Client: The target is 8-oxo-dGTP diphosphatase: MVGAAILDSVEQPTRVLAAQRAYPPALSGLWEFPGGKQEPGESAQDALVRECREELDVDVVLLDEVTPPAPEGWPLAGTAVMRVFVAVVTDAPTMDDAAGDPEALVRVGEDHLAVRWLPLADPAQILGLPWIPADLPIVAALLEMLRTE

The starting minibinder is: SKHLTPEERRINATAMKAIDQFFEKALKALKDGDKEEFFEALEFLEMYYDFYYEMGNEELTDYASDLISELKRLYDEKYN

Predicted structure:
């Protein structure tokens, strides 16, 4: 599994995108990093570019990986693991674009109920979402990584 | 808890709302007689407990723990 922590800017990020799952029923309404399975012969970048186009109708470029506790990735349910990469939308508007609406950067597909751009400066809004529980440690690691940059 | 900063109190208040959603899913599953959904929601709540325990957030740990205990008591009342 690969997931994207999509930021609104490379140099001065202020928001990160979260996606609300539509399915399966056990996960419906919970929040996640958008992404999916890496197909055979597909790089992590190719998988995330494909998944972001399918799920969000957006082109992204990958930056640094959110460092997992083990080389294989962040643990999910069972034996599954996920690798999460910081990403940005190609030609994303800057923070000071008064006409810019970061929700206009993406279009929600059938796999998600909604998306939300969460302010990095307000951890209460981020941690207040009902994240898929396995994603909580990843959210915390992302916030720590961005604080030290 | 006694000495939380204003920021910490805001984080805890919003995180309790997220924890409440798992509690509410489990209660609904119990009311509907859906054992599988009940244990799925309980497991998610237990994972939230584990996360805040590892972070050292005593208030959220205690909050999740109390809700887990209540769910287990209610399940036992209904089925055992």
């Amino acid at each position: 599994m690969v997931g994207a922590a999509i930021l609104d800017s490379v140099e001065q990020p202020t928001r990160v995108l979260a996606a609300q799952r539509a399915y399966p029923p056990a996960l419906s309404g919970l929040w996640e990093f958008p992404g999916g399975k890496q197909e055979p012969g597909e790089s992590a970048q190719d998988a995330l570019v494909r998944e972001c186009r399918e799920e969000l109708d957006v082109d992204v470029v990958l930056l640094d990986e959110v460092t997992p506790p083990a080389p294989e990735g962040w643990p999910l349910a069972g034996t599954a693991v996920m690798r999460v990469f910081v990403a940005v939308v190609t030609d994303a508007p800057t923070m000071d674009d008064a006409a810019g609406d970061p929700e206009a950067l993406v279009r929600v597909g059938e796999d998600h109920l909604a998306v939300r751009w969460l302010p990095l400066a307000d951890p209460a809004q981020i941690l207040g979402l009902p994240w898929i529980p396995a994603d909580l440690p990843i959210v915390a690691a992302l916030l720590e990584m961005l604080r030290t940059e | 808890s006694k000495h939380l900063t204003p920021e910490e109190r805001r984080i805890n208040a919003t995180a309790m709302k997220a924890i409440d959603q798992f509690f509410e899913k489990a209660l609904k599953a119990l009311k509907d007689g859906d054992k599988e959904e009940f244990f799925e929601a309980l497991e998610f709540l237990e994972m939230y407990y584990d996360f805040y325990y590892e972070m050292g957030n005593e208030e959220l740990t205690d909050y999740a723990s109390d809700l887990i205990s209540e769910l287990k008591r209610l399940y036992d009342e209904k089925y055992n």

Consultant: All structures and outcomes here are computed, not measured.

Client: The first trial puts tyrosine in place of Asp20, arginine in place of Gln21 and tyrosine in place of Phe44. Asp20 has no steady contact, Gln21 touches target Pro130, and Phe44 meets target Leu27, Leu30 and Pro133. Might we expect poorer binding?

Consultant: No, it should bind better, and becomes the running best. The binder shifts: Arg21 hydrogen-bonds to the target backbone at Pro25, Ala26 and Ser28, Tyr44 trades target Leu30 for Ala77, and Tyr20 stays free. Arginine suits exposed backbone carbonyls, but no substitution is isolated here.

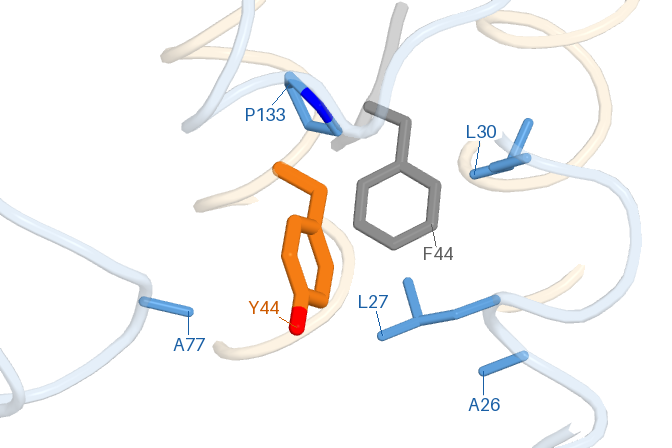
Tyrosine in place of Phe44 near target Leu27, Ala77 and Pro133, with the old side chain gray, the new orange and the target blue. The close-ups each come from a single predicted structure, whose polar contacts are dashed; only those that persist from model to model count as bonds in the text.

Client: Glu43 rests on target Ala77 and hydrogen-bonds to Gly78's backbone. Does tyrosine there reduce binding?

Consultant: Yes, predicted binding falls sharply. The ring keeps Ala77 but loses the hydrogen bond, and binder Met47 leaves Ala77. This loop probably favors glutamate as an acceptor.

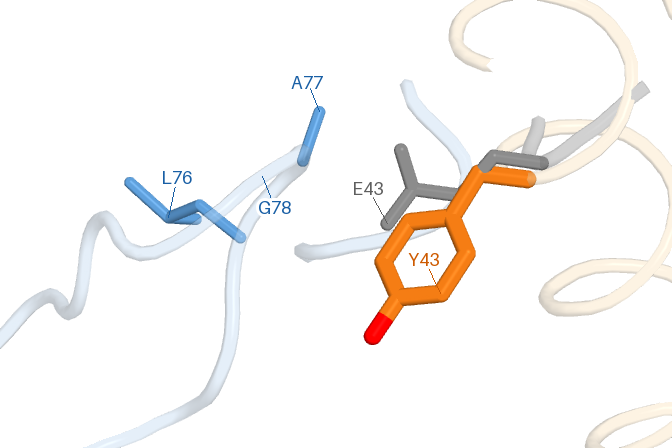
Tyrosine in place of Glu43, beside target Ala77 and Gly78.

Client: Take methionine in place of Arg21 and Phe51, valine in place of Tyr44, and glutamine in place of Met47. Besides the contacts at 21 and 44, Met47 covers target Leu76, Ala77, Pro133 and Ala134, and Phe51 covers Leu136, Pro137 and Ala140. Should I expect a boost?

Consultant: No, expect a steep decline, with no reliable placement. Losing hydrogen bonds and nonpolar cover together may explain it.

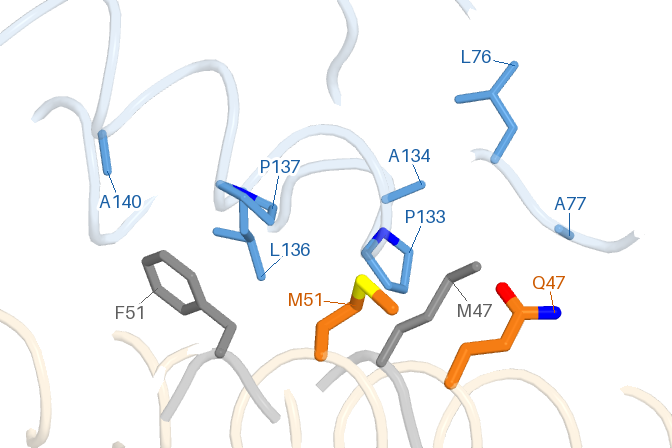
Methionine in place of Phe51 and glutamine in place of Met47, near target Pro133 and Leu136.

Client: Consider lysine in place of Ala18, which grazes target Leu30 and Pro130, and methionine in place of Glu43 and Tyr48. Tyr48 hydrogen-bonds to target Trp131's backbone and lies against Pro133 and Leu136. Is this a gain of affinity?

Consultant: No, predicted affinity plummets and the docking is uncertain. Plausibly, methionine cannot replace those hydrogen bonds, and lysine's charge suits nonpolar neighbors poorly.

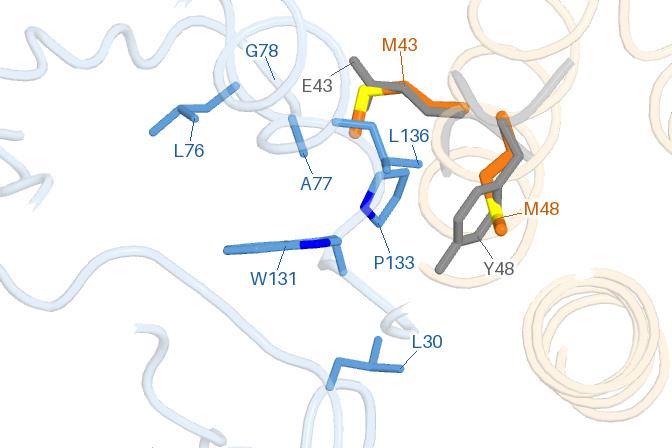
Methionine in place of Tyr48 and Glu43, overlaid on the earlier pose near target Gly78 and Trp131.

Client: Might tryptophan in place of Arg21, which holds the target's Pro25 loop, be expected to weaken binding?

Consultant: Yes, far poorer binding is expected, without a dependable pose. A rigid indole probably cannot reproduce arginine's reach and spread of hydrogen-bond donors.

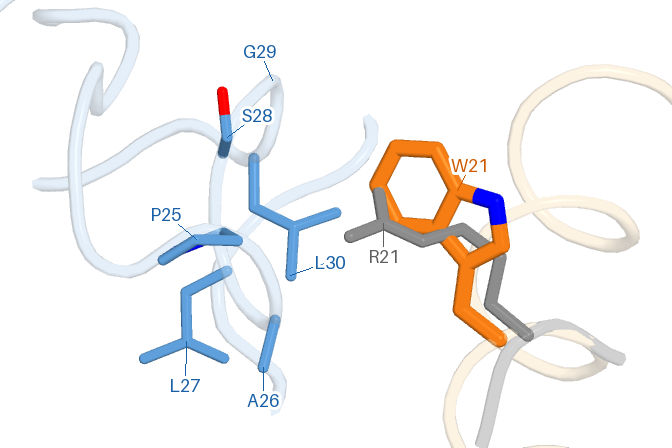
Tryptophan in place of Arg21, by target Pro25, Ala26 and Ser28.

Client: Take asparagine in place of Glu7, histidine in place of Ile11, leucine in place of Arg21 and phenylalanine in place of Tyr48. Glu7 sits near like-charged target Asp122, Ile11 touches Ala124 and Gly128, and the others bond to target backbone. Does this reduce binding?

Consultant: Yes, greatly, in the prediction; no convincing complex emerges. Lost backbone bonds may outweigh any relief of repulsion.

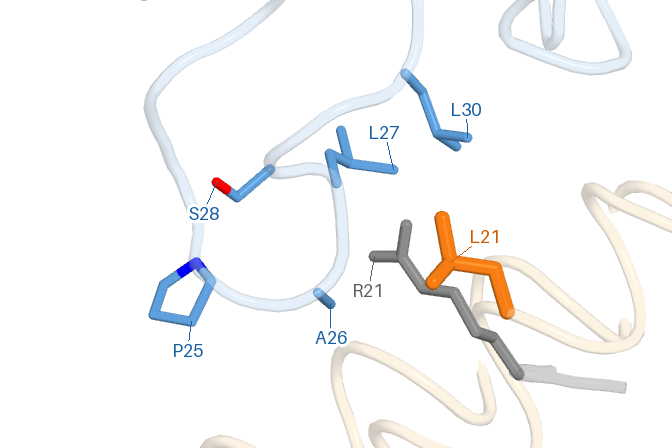
Leucine in place of Arg21, by target Pro25, Ala26 and Ser28.

Client: Should I expect a boost from glutamine in place of Arg21 and Glu43, isoleucine in place of Phe22, and glutamate in place of Tyr44? Arg21 and Glu43 grip target loops, Phe22 touches target Leu27 and Leu30, and Tyr44 shares Leu27.

Consultant: No, expect a large decline and an unresolved pose. Stripping rings from those leucines and introducing charge could both contribute.

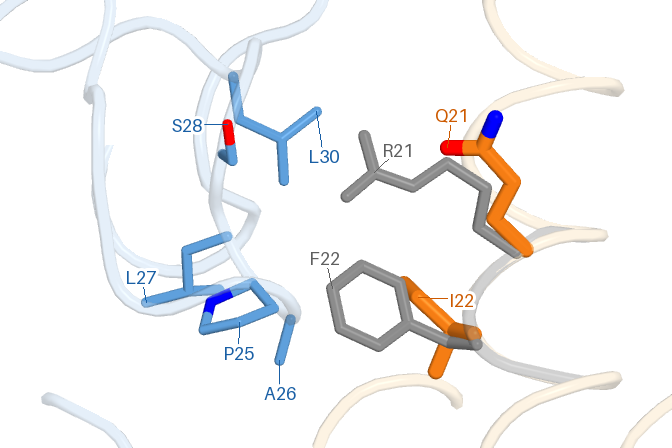
Glutamine in place of Arg21 and isoleucine in place of Phe22, overlaid on the earlier pose near target Leu27 and Leu30.

Client: Binder Lys25 leans on target Ala26. Is tyrosine there a gain-of-affinity substitution?

Consultant: Yes, predicted affinity improves, making this the running best. Tyr25 covers target Pro25 and Ala26 and hydrogen-bonds to Pro25's backbone, while binder Phe22 reaches Pro133. A flat ring with a polar tip seems suited to this loop.

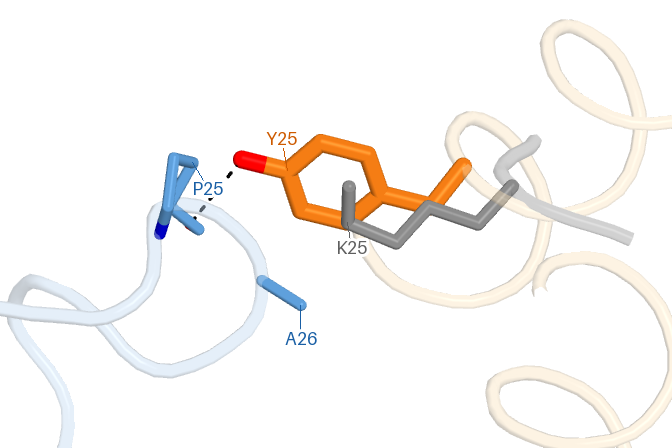
Tyrosine in place of Lys25, against target Pro25 and Ala26.

Client: Might tyrosine in place of Ile11, which contacts target Ala124 and Gly128, be expected to bind more poorly?

Consultant: Yes, much poorer binding is expected. It exchanges Ala124 for target Leu127, and binder Tyr52 loses target Leu136. The larger ring may disturb how the helices sit.

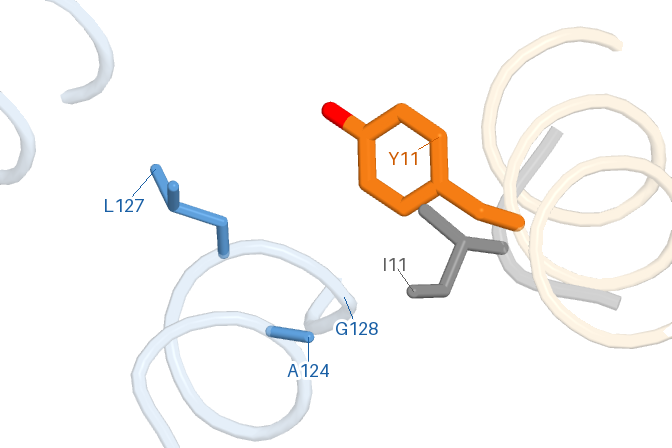
Tyrosine in place of Ile11, near target Ala124, Leu127 and Gly128.

Client: Does phenylalanine alone in place of Tyr48, the partner of target Trp131's backbone, reduce binding?

Consultant: Yes, predicted binding falls. The ring still meets target Pro133 and Leu136, but the hydrogen bond disappears, and binder Tyr25 and Tyr52 lose some packing. The hydroxyl apparently matters.

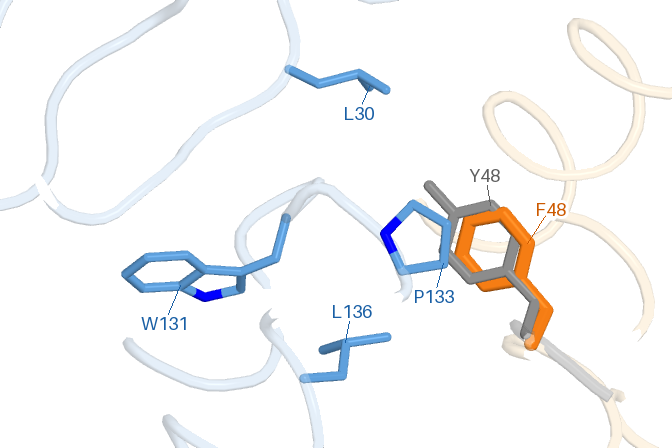
Phenylalanine in place of Tyr48, near target Trp131, Pro133 and Leu136.

Client: Take proline in place of Lys2 and leucine in place of Ala18 and Glu40. Only Ala18 touches the target, lightly. Should I expect a boost?

Consultant: No, expect little change; the running best stands. Leu18 nestles against target Leu30 and Pro130, and Leu40 brushes Ala77. Binder Tyr25 loses target Pro25 and Met47 loses Ala77, perhaps cancelling the benefit.

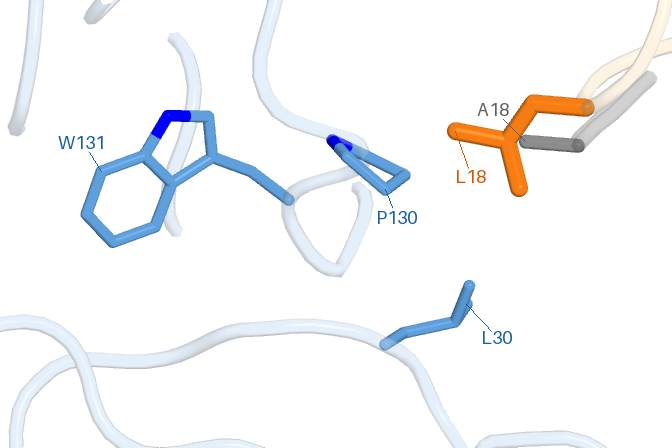
Leucine in place of Ala18, by target Leu30 and Pro130.

Client: Tyr44 sits against target Leu27, Ala77 and Pro133. Is restoring phenylalanine a gain-of-affinity substitution?

Consultant: No, predicted affinity is about the same, and Tyr44 stays. The contacts persist, so the ring seems sufficient. That hints that the first trial's gain owes more to its other substitutions.

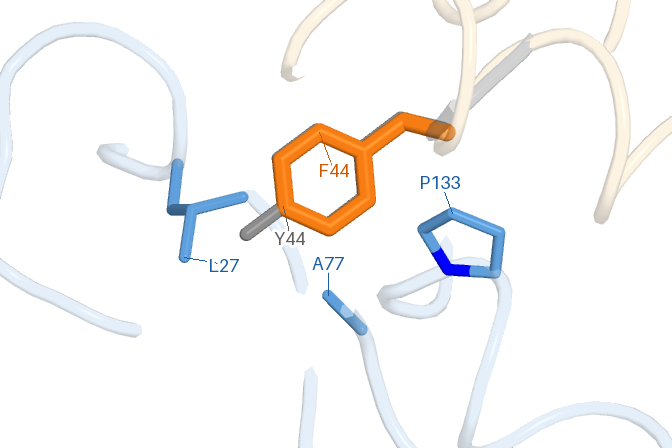
Phenylalanine in place of Tyr44, among target Leu27, Ala77 and Pro133.

Client: Ile19 has no lasting target contact. Might tyrosine there be expected to weaken binding?

Consultant: Yes, poorer binding is expected. Tyr19 makes no steady contact either, so the interface offers no explanation.

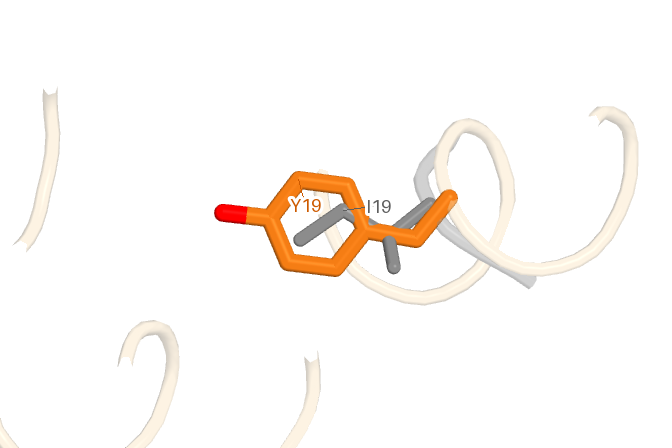
Tyrosine in place of Ile19, with no target residue close enough to draw.

Client: Consider leucine in place of Glu7, phenylalanine in place of Ile11, glutamine in place of Arg21 and valine in place of Phe51. These residues face target Asp122, Ala124, the Pro25 loop and Leu136, respectively. Does this reduce binding?

Consultant: Yes, drastically, by prediction, leaving no trustworthy pose. Glutamine and valine may be too short, though blame cannot be apportioned.

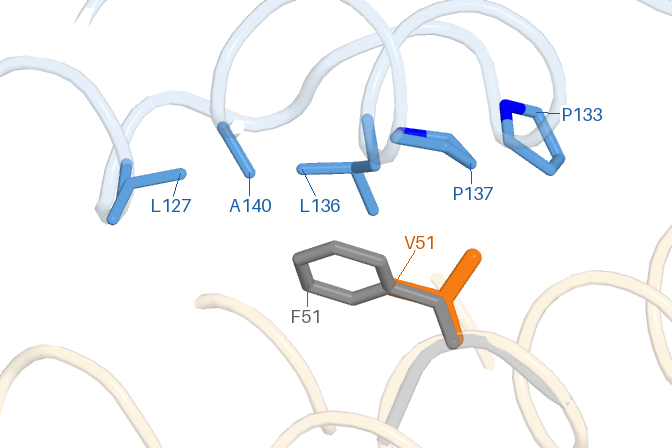
Valine in place of Phe51, overlaid on the earlier pose near target Leu136, Pro137 and Ala140.

Client: At those same Ala124, Pro25 and Leu136 sites on the target, take valine in place of Ile11, methionine in place of Arg21 and tryptophan in place of Phe51. Should I expect a boost?

Consultant: No, expect a large decline. The binder shifts; Trp51 keeps phenylalanine's partners, but Val11 loses target Ala124, and Met21 only touches Leu30. The vanished loop bonds, including binder Tyr25's, probably contribute.

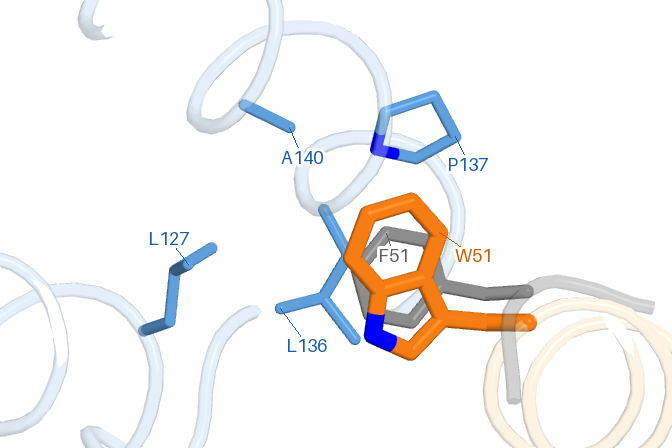
Tryptophan in place of Phe51, against target Leu136, Pro137 and Ala140.

Client: Take proline in place of Lys2, leucine in place of Ala18, tyrosine in place of Ile19 and lysine in place of Glu54. Only Ala18 even grazes the target. Is this a gain of affinity?

Consultant: Yes, predicted affinity improves, giving a new running best. Of these, only Leu18 makes steady contact, with target Leu30 and Pro130. Binder Thr14 gains a hydrogen bond to target Gly128's backbone, and Ile11 moves onto Leu127, though Tyr25 leaves target Pro25. Given the earlier trials with Leu18 and Tyr19, the cause could be Lys54 or the combination.

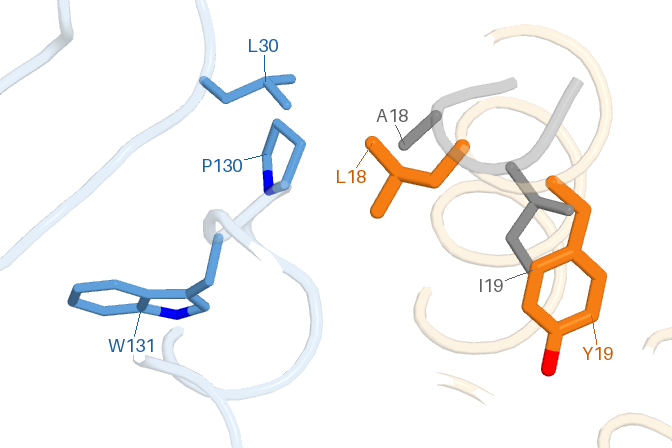
Leucine in place of Ala18 and tyrosine in place of Ile19, with target Leu30 and Pro130.

Client: Consider arginine in place of Ile11, proline in place of Arg21, glutamate in place of Tyr25 and valine in place of Met47. These residues contact target Leu127, the Pro25 loop, Ala26 and Pro133, respectively. Might we expect poorer binding?

Consultant: Yes, far poorer binding is expected, with no credible pose. Proline removes arginine's donors and may kink the helix, while valine lacks methionine's reach.

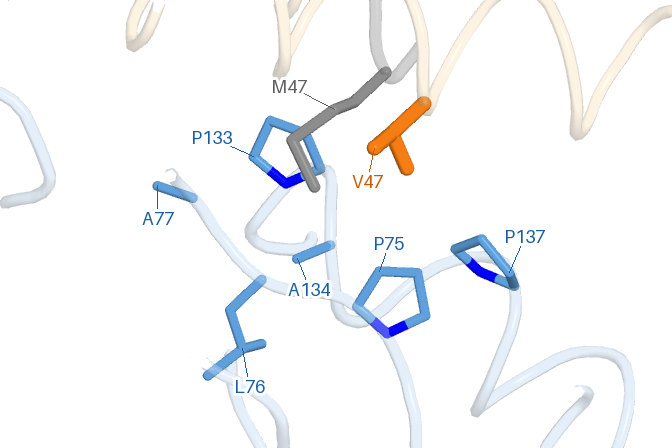
Valine in place of Met47, near target Leu76, Ala77 and Pro133.

Client: Which design is best overall?

Consultant: The one carrying Pro2, Leu18, Tyr19, Tyr20, Arg21, Tyr25, Tyr44 and Lys54, predicted to bind far better than the start: SPHLTPEERRINATAMKLYYRFFEYALKALKDGDKEEFFEALEYLEMYYDFYYKMGNEELTDYASDLISELKRLYDEKYN

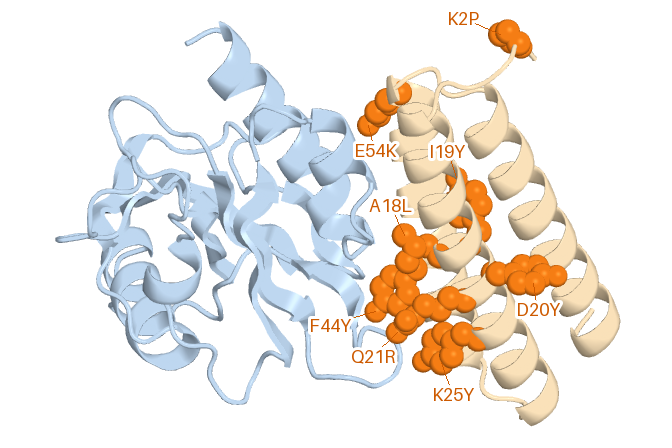
The final complex, target pale blue and binder pale orange, with changed side chains as orange spheres.

Client: What does this target want from a binder?

Consultant: The predictions favor nonpolar packing edged by hydrogen bonds to target backbone: binder Arg21 to the Pro25 loop, Glu43 to Gly78, Tyr48 to Trp131 and Thr14 to Gly128. They favor tyrosine at binder position 25 and either tyrosine or phenylalanine at 44. Binder Leu18 and Phe22 cover target Leu30, Met47 covers Pro133, and Phe51 covers Leu136, though their individual contributions are not isolated. The predictions disfavor replacing Arg21 or Glu43, removing Tyr48's hydroxyl, and putting a bulky ring in place of Ile11.